Side-chain substitutions in a nanobody against a bacterial DUF5615 domain-containing protein

The target, a bacterial DUF5615 domain-containing protein: MKLLFDHNLSPRLVERLVDLYPNSNHLYLMGLDQASDQVIWETAKLQDYLIVTKDSDFNELLILKGFPPKIIWIRLGNCTTKAIESLLRDNYEIILTFLQNNVMRIIALS

The starting nanobody, numbered sequentially rather than by an antibody scheme: QVQLQESGGGLVQAGGSLRLSCAASGSTSNIKFMGWYRQAPGKQREFVAISTDERTYYAGSVKGRFTISRDNAKNTVYLQMNSLEPEDTAVYYCNVYVGGGWYWGQGTQVTVSA

Computed backbone of the complex, before any changes:
Amino acid sequence: MKLLFDHNLSPRLVERLVDLYPNSNHLYLMGLDQASDQVIWETAKLQDYLIVTKDSDFNELLILKGFPPKIIWIRLGNCTTKAIESLLRDNYEIILTFLQNNVMRIIALS
Amino acid sequence: QVQLQESGGGLVQAGGSLRLSCAASGSTSNIKFMGWYRQAPGKQREFVAISTDERTYYAGSVKGRFTISRDNAKNTVYLQMNSLEPEDTAVYYCNVYVGGGWYWGQGTQVTVSA
């Protein structure tokens, strides 16, 4: 599984999760931090990423453009990068099951 | 474009040592991560070790036995593998992160006999 972190999440997550989520990326590290949500969507689709975001705006794009990509929606509110790392580690098996589901397009984690 | 060339794999008896090397060439300005993953037959590819600008990370199963190091002048990463066990038998893949992208080598076979 490889993740694409949006600009509201730390690019350090790529390094911190290299063991469990190899070849993950971040919009800032890809030079896409100024890109539209549509460009981000197409990039994730073409390069087989799961989008990780704190922003609910991707829900509308999911309805309009469909699947793939799938979305991991972080609902921790004001939180540290360590908390987000722990959340993704603790929910690894749930995320793996979600990835294999042909119906679910978004999973909310808290 | 980045090309990776691994070397140093082979056959070794349990308790032995090997040193893997991986040289990166091409668009290699400011390589951020260089590391090693492995895949045993019938298993998923697993993390072994990675060197970043600030730190090194190791899988629990290799910590204390394997040492990663980098020569940034040569864009080369090394894996010193000591106290090898039959469970270390796998194809070892070099993996680097540069310019917003991940790149993989072709792999080198390491076989540890009992």

All structures and binding effects described here come from computation, not measurement.

Variant 1. Y97V replaces a CDR3 tyrosine that hydrogen-bonds to target Asn25 and packs against Asn25 and Leu29. The substitution is strongly disfavored by the calculation, and the starting design remains the current lead. No reliable binding geometry emerges. Valine has no hydroxyl and is probably too short to reach the surface that tyrosine covers.

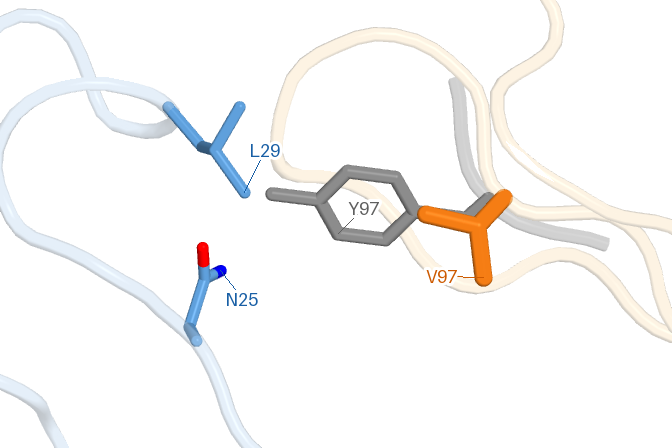
Y97V beside target Asn25 and Leu29, with the old side chain in gray, the new one in orange and target residues in blue. The close-ups each come from a single predicted structure, whose polar contacts are dashed; the text counts only contacts that most of the models share.

Variant 2. Y57F removes the hydroxyl from a CDR2 tyrosine that hydrogen-bonds to and lies against target Glu15. Predicted affinity is essentially unchanged, and the substitution is not kept. Phe57 rests on target Val18 instead, as does binder Trp102. Either the hydrogen bond contributes little or the new nonpolar contacts offset its loss.

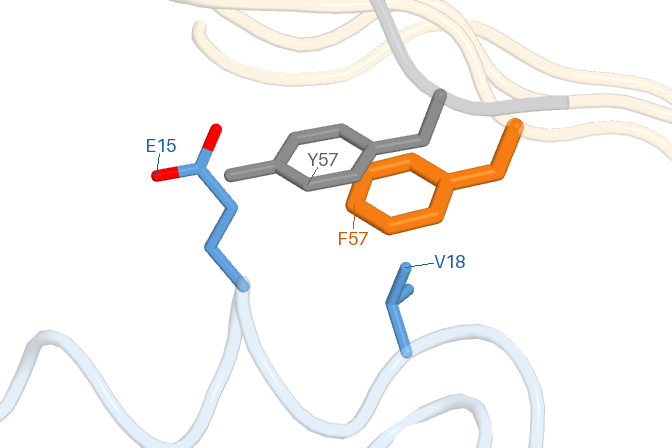
Y57F with target Glu15 and Val18.

Variant 3. F33R/Y57V changes two residues that meet target Glu15: Phe33 of CDR1 packs against it, and Tyr57 both packs and hydrogen-bonds. Predicted binding is far weaker, so the current lead stands. The complex cannot be placed with confidence. Arginine could in principle pair with glutamate, but losing both rings may remove too much packing; the two effects cannot be separated.

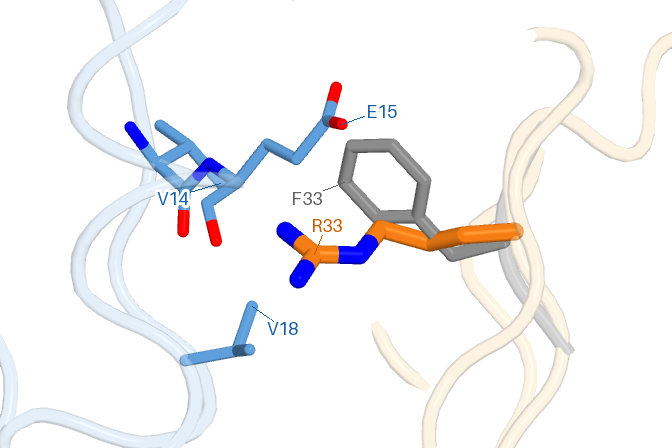
F33R, with the variant overlaid on the earlier pose, near target Val14, Glu15 and Val18.

Variant 4. T52P/Y97I alters CDR2 Thr52, which touches and hydrogen-bonds to target Glu15, along with Tyr97, the partner of target Asn25 and Leu29. Predicted affinity falls sharply, and the pair is dropped. Again there is no dependable pose. Proline lacks the hydroxyl and constrains the backbone, while isoleucine branches near the backbone as valine does. Either could be responsible.

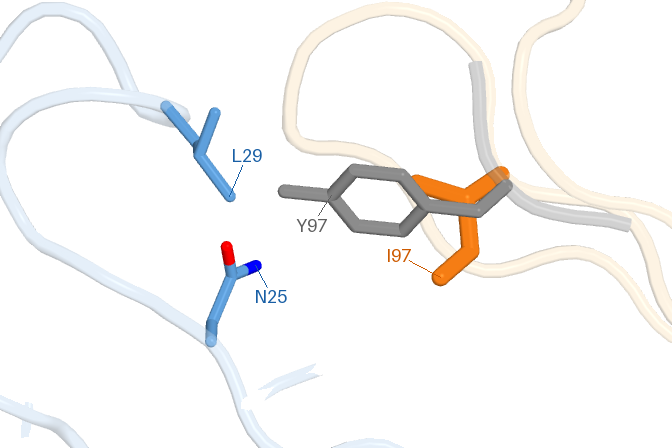
Y97I, with the variant overlaid on the earlier pose, beside target Asn25 and Leu29.

Variant 5. Y97F/W102E changes two CDR3 aromatics. Tyr97 contacts target Asn25 and Leu29, while Trp102 lies on Asn23 and hydrogen-bonds to the Ser24 backbone. The calculation strongly disfavors the pair, and neither substitution is retained. The binding mode becomes uncertain. Exchanging a broad indole for a carboxylate is the more drastic change, but this variant cannot show whether Phe97 alone is tolerated.

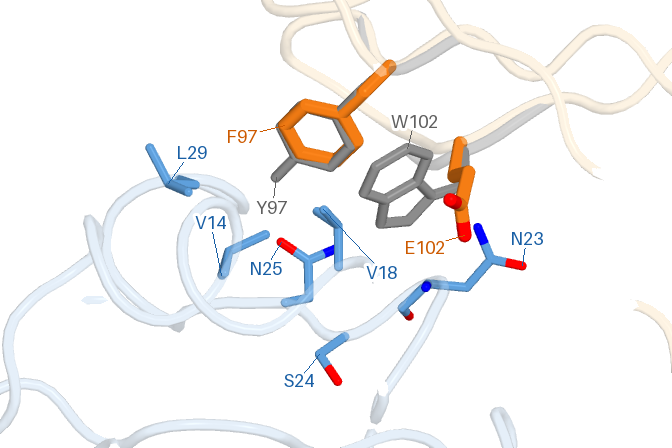
Y97F/W102E, overlaid on the earlier pose, with target Val14, Val18, Asn23, Ser24, Asn25 and Leu29.

Variant 6. Y97T puts a small polar residue in place of the ring that spans target Asn25 and Leu29. Predicted binding is much weaker, leaving the current lead in place. As with valine, no convincing complex is found. A hydroxyl on a short, branched side chain is apparently no substitute for reach.

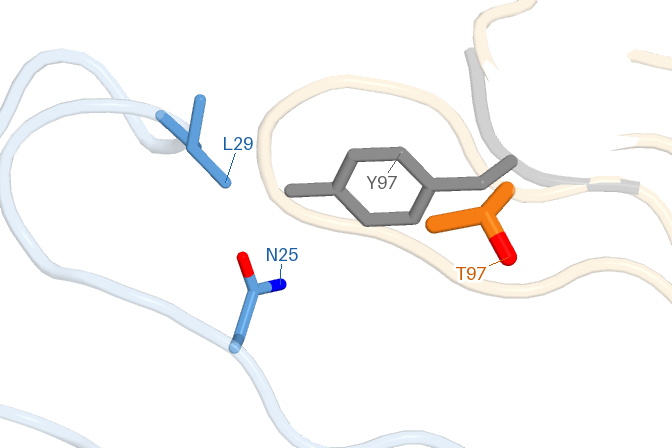
Y97T, overlaid on the earlier pose, beside target Asn25 and Leu29.

Variant 7. Y57K exchanges the CDR2 tyrosine that packs on and hydrogen-bonds to target Glu15 for a flexible, positively charged residue. Predicted affinity rises greatly, and this variant becomes the current lead. Lys57 hydrogen-bonds to the backbone of Glu15 and Arg16, in a target helix. Its ammonium group is a good donor for carbonyl oxygens, an interaction that phenylalanine cannot offer. This seems to outweigh the like charge of nearby target Arg89.

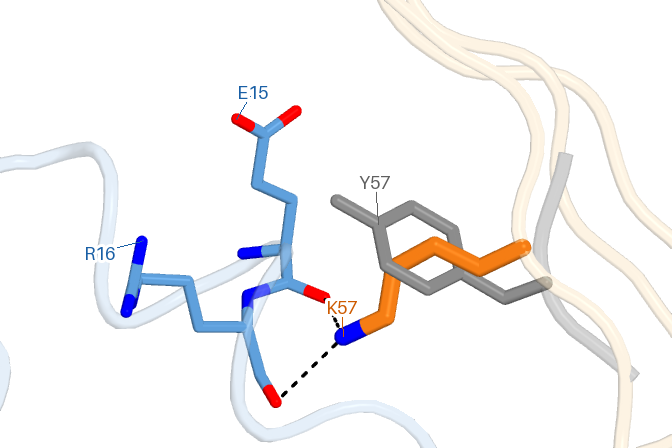
Y57K with target Glu15 and Arg16.

Variant 8. E54W replaces a CDR2 glutamate that initially forms a salt bridge with target Arg12 but, in the current lead, sits near the like charge of Glu15. The calculation is indifferent, and Glu54 stays. Trp54 packs against Arg12 and Glu15, and binder Arg55 is no longer close to Arg12. These apparently helpful changes do not explain the neutral result.

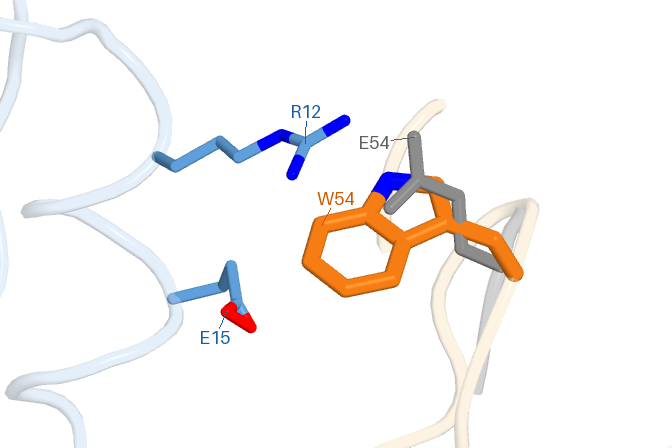
E54W with target Arg12 and Glu15.

Variant 9. Y97M substitutes an unbranched, nonpolar chain for the tyrosine that hydrogen-bonds to target Asn25 and packs on Asn25 and Leu29. Predicted binding is stronger, and Met97 joins Lys57 in the current lead. Methionine keeps the Leu29 contact and gives up Asn25. Binder Phe33 now also packs on target Val14 and Leu29, and binder Arg55 on target Arg12. Methionine probably supplies the reach that valine and threonine lack while letting its neighbors settle closer, although those shorter residues were tried without Lys57.

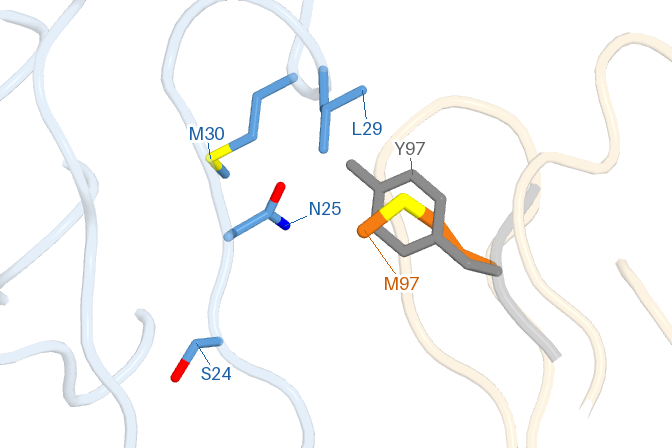
Y97M with target Ser24, Asn25, Leu29 and Met30.

Variant 10. I50F/G100Y enlarges CDR2 Ile50, which packs on target Val18, and CDR3 Gly100, whose backbone hydrogen-bonds to target Asn25. Predicted affinity drops steeply, and both substitutions are discarded. The nanobody adopts a different pose, with Phe50 against target Asp19 and Tyr100 against Glu15 and Leu29. The original arrangement may have no room for one or both rings.

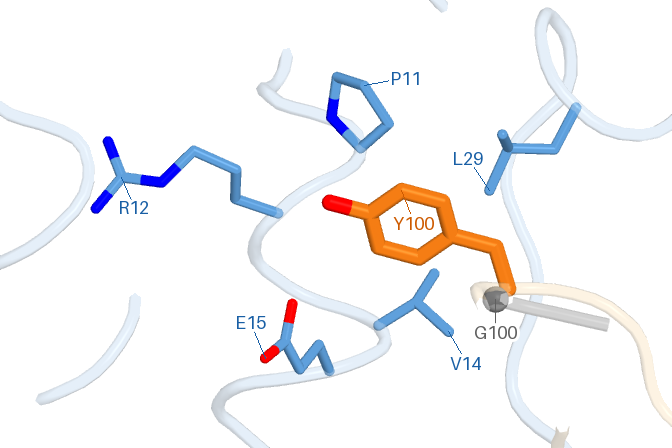
G100Y, with the old binder overlaid on the new pose, near target Pro11, Arg12, Val14, Glu15 and Leu29.

Variant 11. N95H/G101Q changes two CDR3 residues: Asn95 hydrogen-bonds to target Asn23, and Gly101 has no persistent contact. The pair is favored by the calculation and is carried into the current lead. His95 hydrogen-bonds to the backbone of target Pro22, while Gln101 only grazes Met30 and Gln47. Binder Trp102 loses a hydrogen bond to the Asn23 backbone, and Trp104 no longer packs on that residue. The histidine bond is a plausible source of the gain, but neither substitution is tested alone.

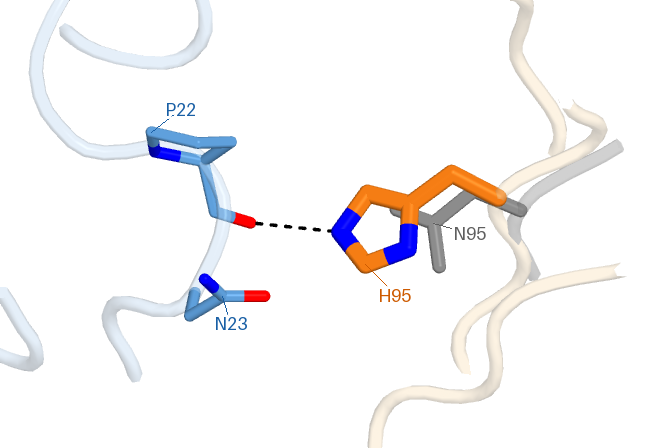
N95H with target Pro22 and Asn23.

Variant 12. R55S shortens a CDR2 arginine that forms a salt bridge with target Glu15 and packs against the like-charged Arg12. Predicted affinity holds about level, and Arg55 is retained. Ser55 hydrogen-bonds to Glu15. That bond, together with relief from repulsion, may compensate for the lost salt bridge and packing.

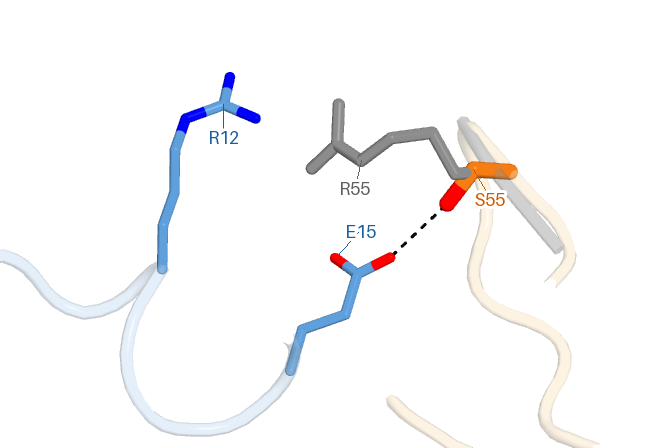
R55S with target Arg12 and Glu15.

Variant 13. W102L replaces the indole that lies on target Asn23 and hydrogen-bonds to the Ser24 backbone. The calculation weighs heavily against it, so Trp102 stays. Leu102 still packs on Asn23 but loses the hydrogen bond. Elsewhere, binder Phe33 leaves target Val14, Arg55 loses its Arg12 packing and Glu15 salt bridge, and binder Glu54 and Arg55 approach the like charges of target Glu15 and Arg16, respectively. Such distant changes suggest that tryptophan helps seat the whole nanobody.

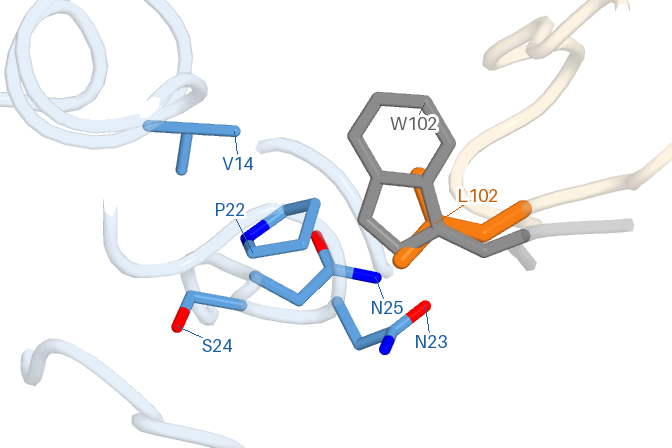
W102L with target Val14, Pro22, Asn23, Ser24 and Asn25.

Variant 14. K57V/Q101M replaces the lysine bonded to the backbone of target Glu15 and Arg16, and the glutamine that brushes Met30 and Gln47. Predicted binding is weaker, and the current lead is unchanged. Neither new residue keeps a steady contact, and binder Arg55 stops packing on target Arg12. Loss of the lysine's hydrogen bonds is the likelier cause, though Met101 may contribute.

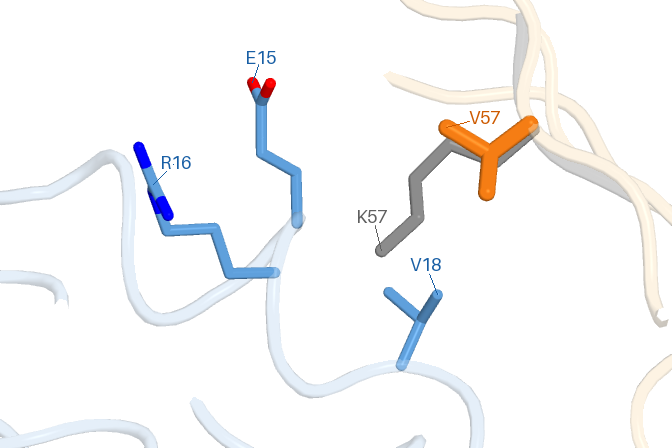
K57V with target Glu15, Arg16 and Val18.

Variant 15. W102T places a small hydroxyl-bearing residue where tryptophan meets target Asn23 and the Ser24 backbone. Predicted affinity falls a long way, and the substitution is rejected. Thr102 merely skims target Pro22, Asn23 and Ser24. Binder Phe33 moves from target Val14 and Glu15 to Val18, which framework Phe47 releases. New contacts from binder Lys57 to Asp19 (a salt bridge) and Met97 to Val14 do not make up the difference. Position 102 appears to need a large surface and a well-placed donor together.

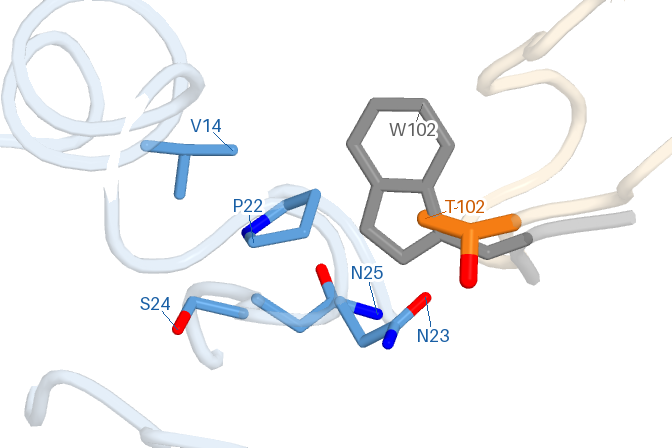
W102T with target Val14, Pro22, Asn23, Ser24 and Asn25.

Variant 16. R55A/H95I removes the arginine that pairs with target Glu15 and packs on Arg12, along with the histidine bonded to the Pro22 backbone. The combination is strongly disfavored by the calculation and is not adopted. Ala55 hardly reaches Glu15 and Ile95 has no lasting contact, although binder Glu54 regains its salt bridge with Arg12. The tolerance of Ser55 might point to position 95, but serine keeps a hydrogen bond that alanine cannot, so either loss may matter.

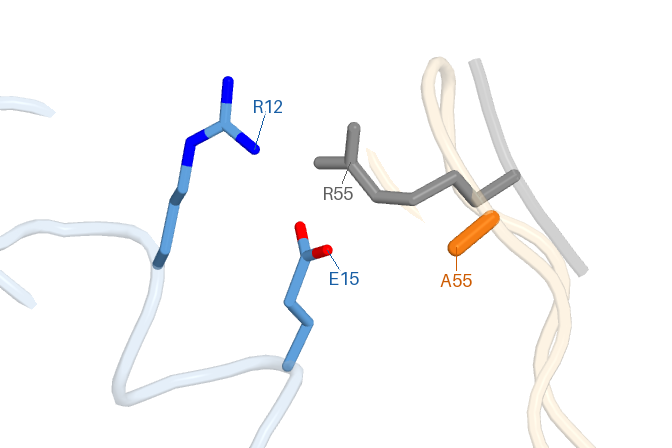
R55A with target Arg12 and Glu15.

Variant 17. T52Y/K57Y puts tyrosines in place of Thr52, which now simply packs on target Glu15, and Lys57, which bonds to the backbone of Glu15 and Arg16. Predicted binding is far weaker, and the current lead is kept. Both rings pack on Glu15, and Tyr57 recovers its original hydrogen bond. Binder His95 gains a hydrogen bond to target Asn23, while CDR1 Lys32 loses contact with target Leu29. Reversing the favorable Y57K probably explains much of the decline, leaving the effect of Tyr52 unresolved.

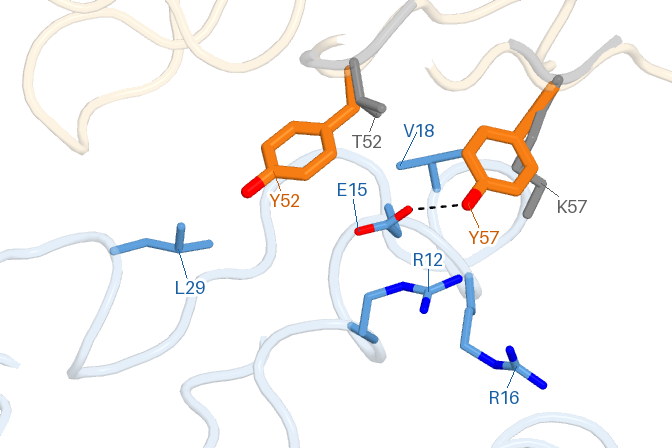
T52Y/K57Y with target Arg12, Glu15, Arg16, Val18 and Leu29.

The best design overall is variant 11, which carries Y57K/N95H/Y97M/G101Q. Its interface is modelled with confidence, and its predicted binding is far stronger than that of the starting nanobody.

Its sequence is: QVQLQESGGGLVQAGGSLRLSCAASGSTSNIKFMGWYRQAPGKQREFVAISTDERTKYAGSVKGRFTISRDNAKNTVYLQMNSLEPEDTAVYYCHVMVGGQWYWGQGTQVTVSA

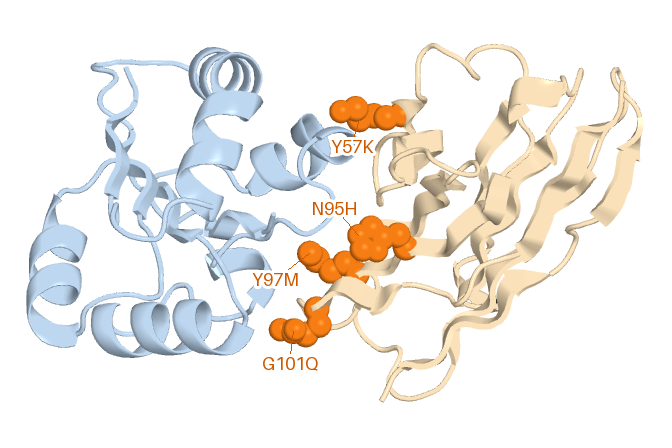
The final complex, with the target in pale blue, the binder in pale orange and the side chains that differ from the start as orange spheres.

Against this target, the predictions favor a binder that combines nonpolar packing with hydrogen bonds to the target backbone. On the helical side, they favor lysine at binder position 57, reaching the backbone of Glu15 and Arg16. At position 97 they favor a long, flexible, nonpolar chain such as methionine, which joins Phe33 against target Leu29. Along the target loop from Pro22 to Asn25, they favor tryptophan at 102, and His95 together with Gln101.

The best design also keeps binder Tyr37, Phe47 and Ile50 around target Val18, Gly100 against Asn25 and Trp104 against Asn23, though none of these is varied alone. Binder positions 54 and 55 are more permissive, accepting tryptophan and serine, respectively, with no predicted gain. The predictions argue against short, branched residues at 97, smaller replacements for Trp102, giving up Lys57, and adding aromatic bulk at 50 and 100 together.